The target, a helix-turn-helix protein from the Rhizobium/Agrobacterium group: MITAAQIRGARAMIGLSLEELSTASNLPVSAVAAVETEDAAPASNIVHALKAALEAHGIVFLASGNLDAGGPGIRLKLRDDEDDGIRPENLNSTNDD

The starting binder, a 124-residue nanobody: QVQLQESGGGLVQAGGSLRLSCAASGRTSSLMAMGWFRQAPGKEREFVATVFLPSGLAVYADFVKGRFTLSRDNAKNMVYLQMNSLKPEDTAVYYCGAQRFALGLRNVSFYDYWGQGTQVTVSS

Predicted structure:
């Protein structure tokens, strides 16, 4: 489960207000604030909605040990596949399809 | 490799409206956000509004106070800024900017691509 610190950090990296994250997640601002302040154990559906909203807006949450090094973290999503511009006909060997 | 072109600027009386457009071309599938900044003479370029291209969520500077609405049309690679209730202090060159990551949306330093700007002049 992602942590309050990861959620706060992700929102700060993007530059969203609590109100803007509330809108993006379709949650009351009070629910967003409560998760970020670690008030009581939040319902899993609230944490899931926040995670989904932040992932939809450019965040990747990292689990411990995922890449050989380090604990839980966050990074930015990459949408640009530099090689995606490769046309299928670039394979254009004569009967290559 | 992304090009941005603004249009829709001009002269308008206080209280009036303008609609700015920004067309993106090139490798636009890599863009996460597009938005607007403005620069008055002798001032720094300041954040106005930006929109997440995948979701359509828009974020605004506080001075907008609901007067401006930002929207996108991904099929046309267009972003629009509807500016209503214009004031003389809105006079500036308006620049379209775009970034590949959703990082510091209000910070001009994180925008990788810029248009040439379009002048908005609001007379009193």

The nanobody reached the target with all three binding loops. CDR1 lay against the target's R79 and D80, and CDR2 covered I14, L16, E20, T23 and H57. CDR3 met the backbone from M13 to G15 and the stretch from L76 to D80. Residues are numbered sequentially along each chain, with no antibody numbering scheme. Every structure and binding outcome here was computed, and none was measured.

The first design made the mutation S30R in CDR1, where the serine rested against the target's D80. With it, the predicted complex was about as tight as before, and the starting design stayed. The arginine lay along the target's R79, D80 and D81, forming a salt bridge and a backbone hydrogen bond with D81. A positive charge suits such an acidic stretch, but exposed salt bridges compete with water, which may explain the lack of gain.

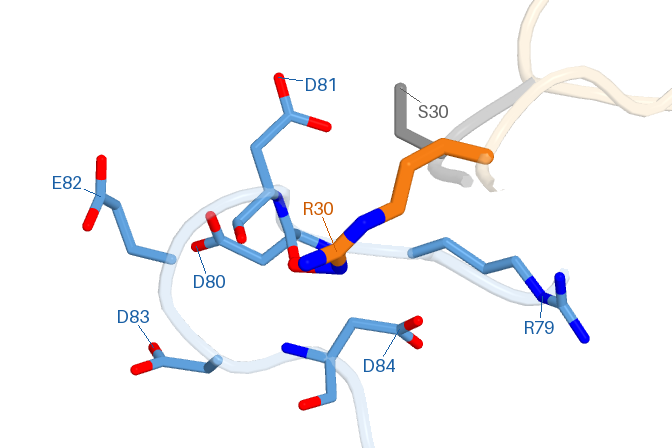
S30R beside the target's R79 to D84, with the old side chain in gray, the new one in orange and target residues in blue. The close-ups each come from a single predicted structure, whose polar contacts are dashed; the text goes by what most predictions agree on, which may be fewer bonds.

Next came L31F, F52Y and L105P together. The binder's L31 had made a backbone hydrogen bond to the target's R79, F52 had sat against I14, L16 and H57, and L105 had touched I14 and bonded to its backbone. This combination worsened predicted binding and was dropped. Y52 found a hydrogen bond to the I14 backbone, but F31 lost hold of the target, and P105, lacking an amide hydrogen, merely leaned on G15. The binder's A102 and L103 also slipped off I14 and M13. The losses in either loop could have been responsible.

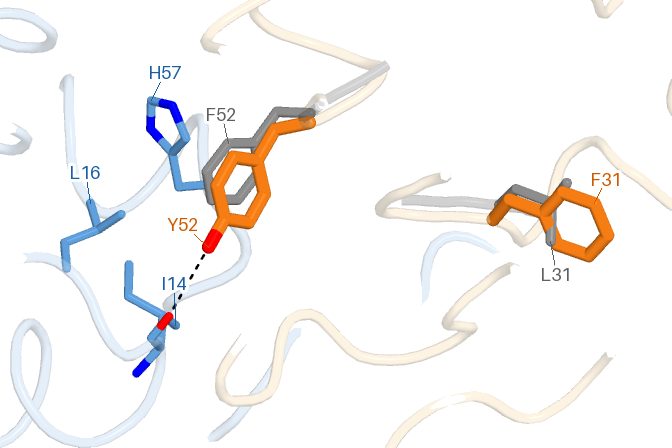
F52Y and L31F, with the target's I14, L16 and H57.

L105P appeared again with F52L and V59I, changing the binder's contacts with I14, L16 and H57 as well as the valine beside the target's E20. Judged against the starting design, the modelled hold was neither firmer nor looser, so nothing was kept. L52 reached only H57, I59 stayed on E20, and P105 again touched G15. The pose shifted: the binder's L31 and M32 left R79, while its P54 gained A56 and H57. New contacts may have offset the lost ones.

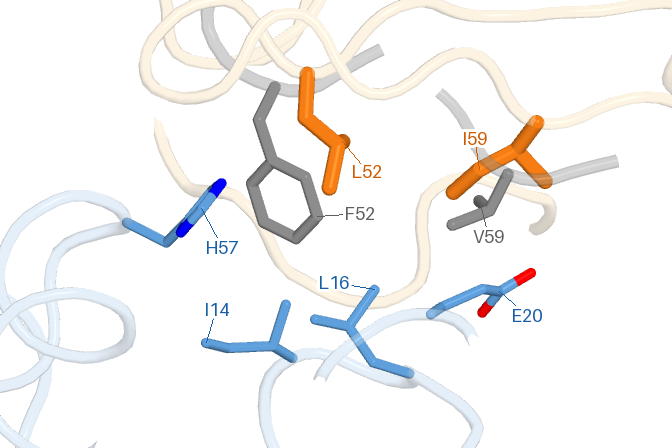
F52L and V59I near the target's I14, L16, E20 and H57.

Another design combined S29I, F52Y and L103F. The binder's S29 had only grazed the target's R79, whereas F52 covered I14, L16 and H57, and L103 lay on M13 and L76. When these mutations went in, the predicted complex was far weaker, and they were discarded. No reliable pose emerged. Enlarging two closely packed side chains might have crowded the interface, though no single mutation could be blamed.

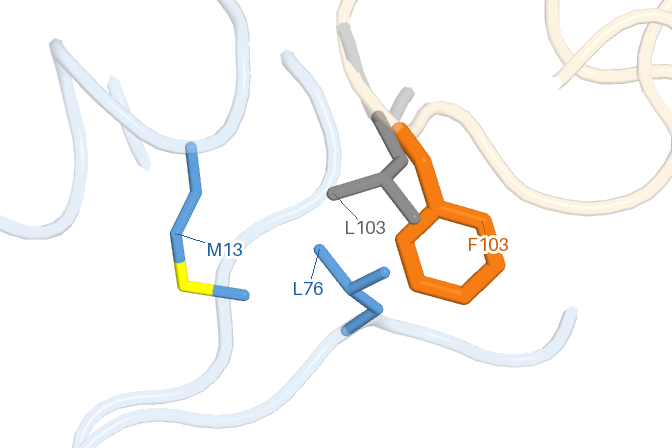
L103F laid onto the earlier pose, beside the target's M13 and L76.

Then consider V108P, at a CDR3 position with no lasting target contact. It improved predicted binding, and this became the best design so far. The proline made no steady contact either, so the contacts did not explain the gain. Proline restricts backbone motion and may have helped hold CDR3 in a suitable shape.

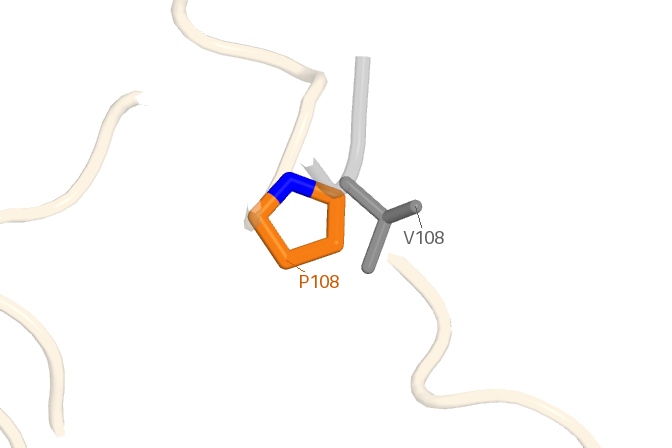
V108P, with no target residue close enough to be drawn.

On that background, F52H and L103I altered the binder's contacts with I14, L16 and H57 and with M13 and L76. Compared with the best design so far, the predicted grip was far looser, and both were set aside. The complex had no dependable pose. Histidine is more polar than phenylalanine, and isoleucine branches closer to the backbone than leucine, so either could have fitted these greasy surfaces poorly.

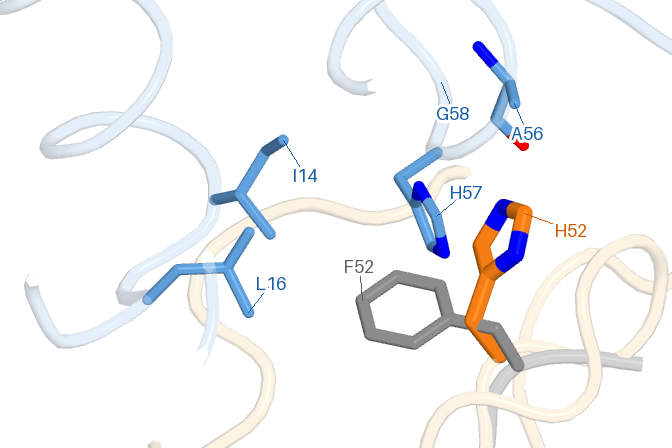
F52H laid onto the earlier pose, among the target's I14, L16 and H57.

S29Y was then paired with L105I. The binder's S29 still only brushed the target's R79, while L105 touched I14 and G15 and shared a backbone hydrogen bond with I14. With this pair, the modelled complex was tighter, and both mutations were carried forward. Y29 made a backbone hydrogen bond to R79. I105 kept its packing and bond with I14, although the binder's A102 lost contact there. The added CDR1 bond may have helped, but neither mutation was tested alone.

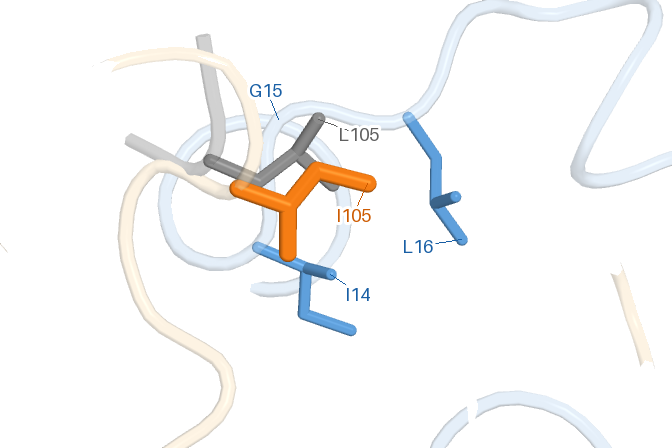
L105I alongside the target's I14, G15 and L16.

The following design carried S30Y and L103K, replacing the serine on the target's D80 and the leucine on its M13 and L76. These mutations reduced predicted binding and were not kept. Y30 moved over to L78 and the binder's P54 picked up R79, but K103 held only L76. Giving up M13 and placing a charge by a hydrophobic patch was a plausible cost, though the tyrosine may have contributed.

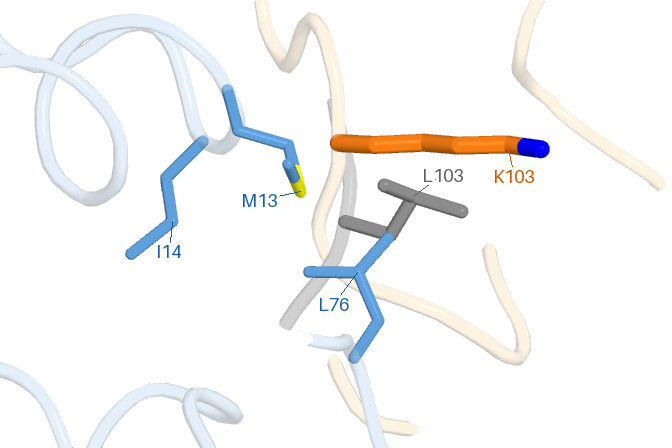
L103K next to the target's M13, I14 and L76.

M32Y changed a CDR1 methionine that by now touched the target's H57 and R79. Set against the best design so far, this variant's computed hold was looser, so methionine stayed. The tyrosine kept both neighbours and added G58, so lost contacts were not the explanation. A rigid ring with a hydroxyl may simply have fitted less comfortably than a flexible chain.

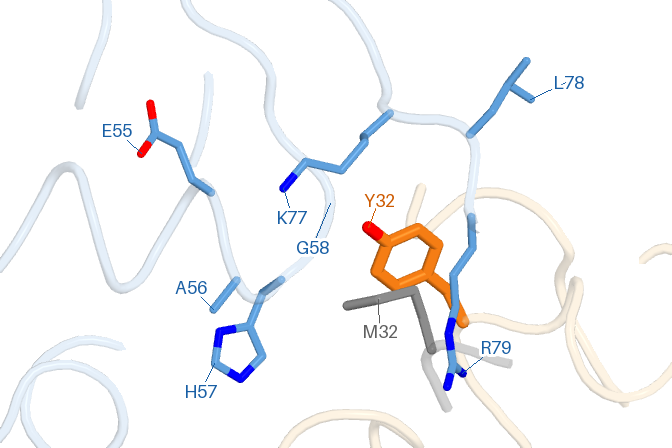
M32Y between the target's H57, G58 and R79.

S30T returned to the binder's serine on the target's D80. When it was introduced, the predicted complex was essentially no different, and the serine remained. The threonine only skimmed R79 and D80. Since arginine had been neutral too, this side chain seemed to contribute little.

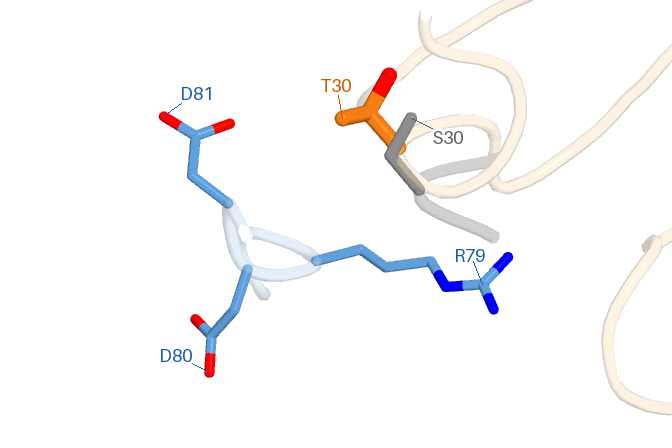
S30T near the target's R79, D80 and D81.

Now take S30N, F52H and R106H. Besides the serine on D80 and the ring on I14, L16 and H57, this replaced a binder arginine that formed a salt bridge with the target's E20 and a hydrogen bond to the G15 backbone. The trio made predicted binding far worse and was rejected. No trustworthy pose was found. Histidine is shorter than arginine and mostly uncharged, so it probably could not serve both partners, but F52H was an equally plausible culprit.

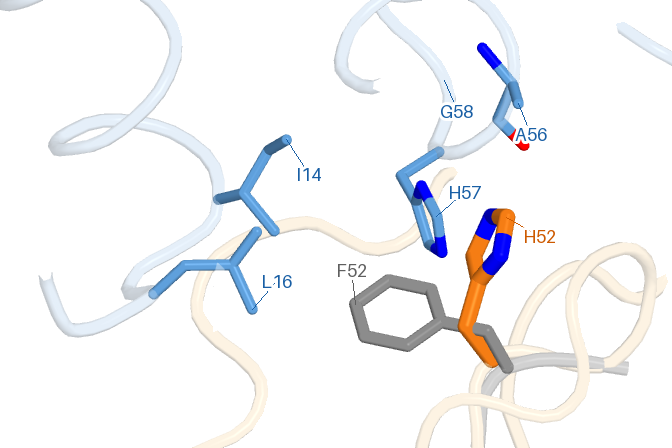
F52H laid onto the earlier pose, with the target's I14, L16, A56 and H57.

Y29F, F52N and G104I were tried together. The binder's Y29 had its backbone bond to the target's R79, F52 covered its usual patch, and G104 paired backbone to backbone with M13 and I14. Relative to the best design so far, the expected hold was far looser, and none was retained. The binder found no convincing pose. Asparagine could hardly replace a hydrophobic ring, and a branched isoleucine might have strained the backbone shape that glycine allowed.

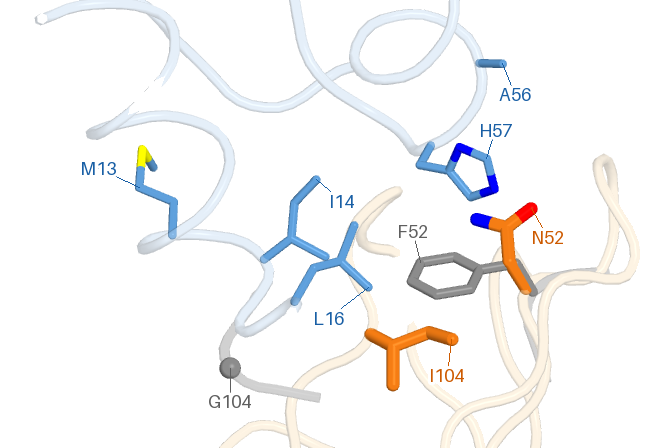
G104I and F52N laid onto the earlier pose, near the target's M13, I14, L16 and H57.

Another set comprised Y29R, P54V and F101K. The binder's Y29 bonded to R79, P54 was just within reach of A56 and R79, and F101 lay across L76, K77 and L78. With these mutations, the modelled complex was about equally tight, and the best design so far stood. R29 preserved the backbone bond, suggesting that it did not require tyrosine, and V54 scarcely met R79. K101 still touched L76 and L78, perhaps using its hydrocarbon stem in place of the ring, while the binder's M32 lost H57.

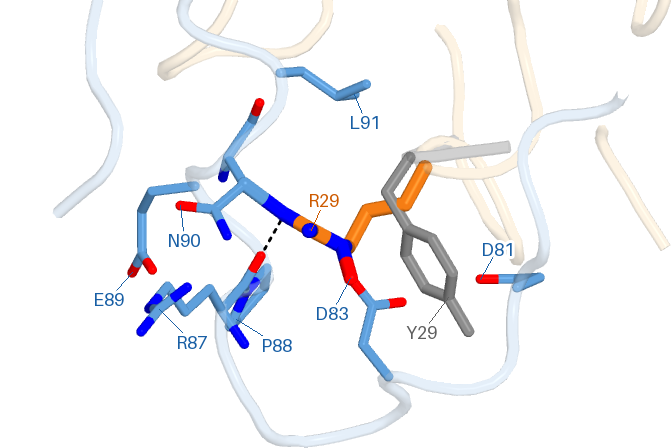
Y29R, with the old binder laid onto the new pose, near the target's D81, D83 and R87 to L91.

S55L came with R100N. The binder's S55 nestled against the target's H57 and hydrogen-bonded to it, while R100, originally salt-bridged to D80, now only grazed K77. The pair weakened predicted binding and was left behind. L55 barely reached A56, and N100 had no stable contact. Losing the bond to H57, which a leucine side chain cannot make, was the likelier cause, though it was not isolated.

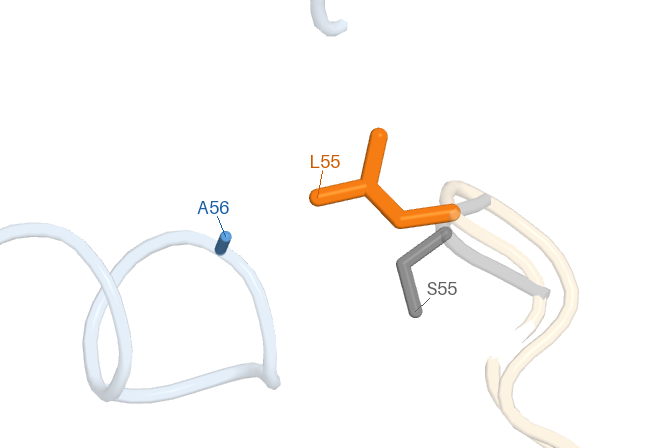
S55L, with the old binder laid onto the new pose, beside the target's A56.

R27E, F52Q and I105L touched all three loops. The binder's R27 had a salt bridge with the target's D80, F52 lay on I14, L16 and H57, and I105 packed and bonded with I14. Judged against the best design so far, the predicted hold was far looser, so all were discarded. There was no credible pose to inspect. Leucine had already been tolerated at 105, so suspicion fell on the negative charge facing D80 and on another polar replacement for F52.

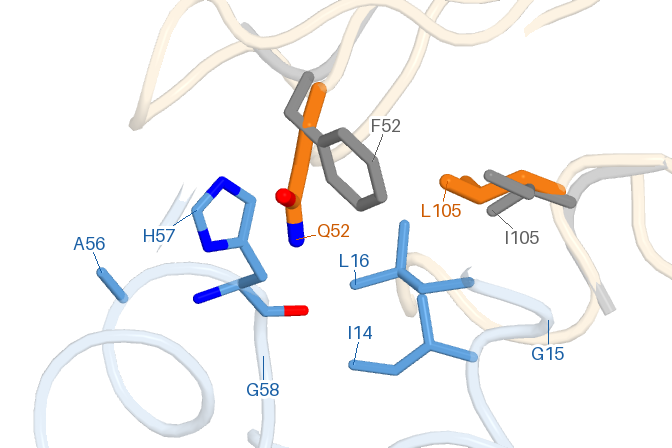
F52Q and I105L laid onto the earlier pose, with the target's I14, G15, L16 and H57.

A33I, L57F and G104N made up the next design. The binder's A33 had no regular target contact, L57 rested on T23 and H57, and G104 bonded to the backbone of M13 and I14. When these were introduced, the predicted complex was tighter, and all three were kept. F57 spread across E20, T23, A24 and H57, and the binder's P54 settled on R79. N104 preserved the backbone bonds, fitting asparagine's tolerance for glycine-like conformations, while I33 stayed off the target. The broader aromatic contact was an appealing explanation, but the credit belonged to the set.

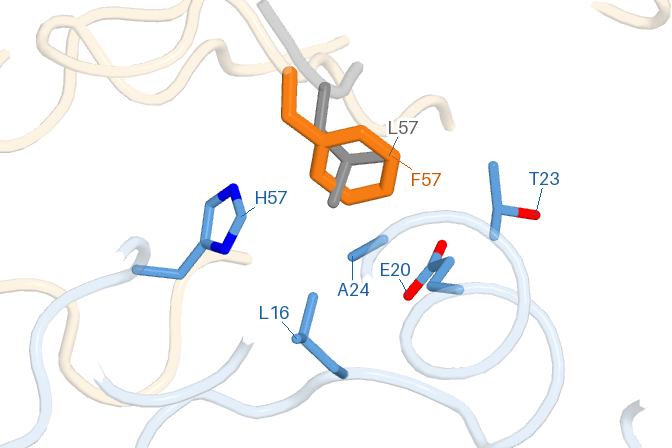
L57F against the target's L16, E20, T23, A24 and H57.

That design was the best overall, with a confidently modelled interface and far better predicted binding than the start. It carried S29Y, A33I, L57F, G104N, L105I and V108P.

Its sequence: QVQLQESGGGLVQAGGSLRLSCAASGRTYSLMIMGWFRQAPGKEREFVATVFLPSGFAVYADFVKGRFTLSRDNAKNMVYLQMNSLKPEDTAVYYCGAQRFALNIRNPSFYDYWGQGTQVTVSS

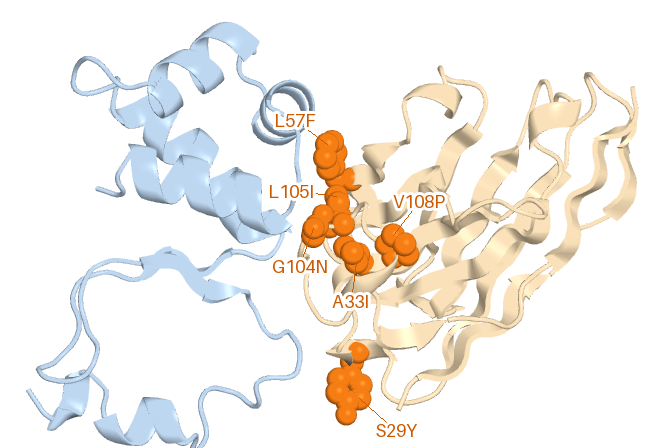
The whole final complex, with the target in pale blue, the binder in pale orange and side chains that differ from the start as orange spheres.

For this target, the predictions favored hydrophobic side chains arranged around a run of backbone hydrogen bonds. On the binder, that meant phenylalanine at 52 over I14, L16 and H57, another at 57 reaching T23 and A24, and leucine at 103 on M13 and L76. Positions 104 and 105 paired with the backbone of M13 and I14, with asparagine and isoleucine in the best design. S55 supplied a small polar partner for H57, R106 a positive charge for E20, and M32 a flexible chain against R79. Proline at 108 helped without a steady target contact. Position 30 accepted arginine or threonine, and lysine could stand in for F101 in one combination.

The predictions argued against tyrosine at 32 and, less directly, against more polar residues at 52, replacements for L103, loss of the S55 or R106 bonds, and a negative charge facing the target's D80. Those latter warnings all came from combined mutations, so each remained an inference.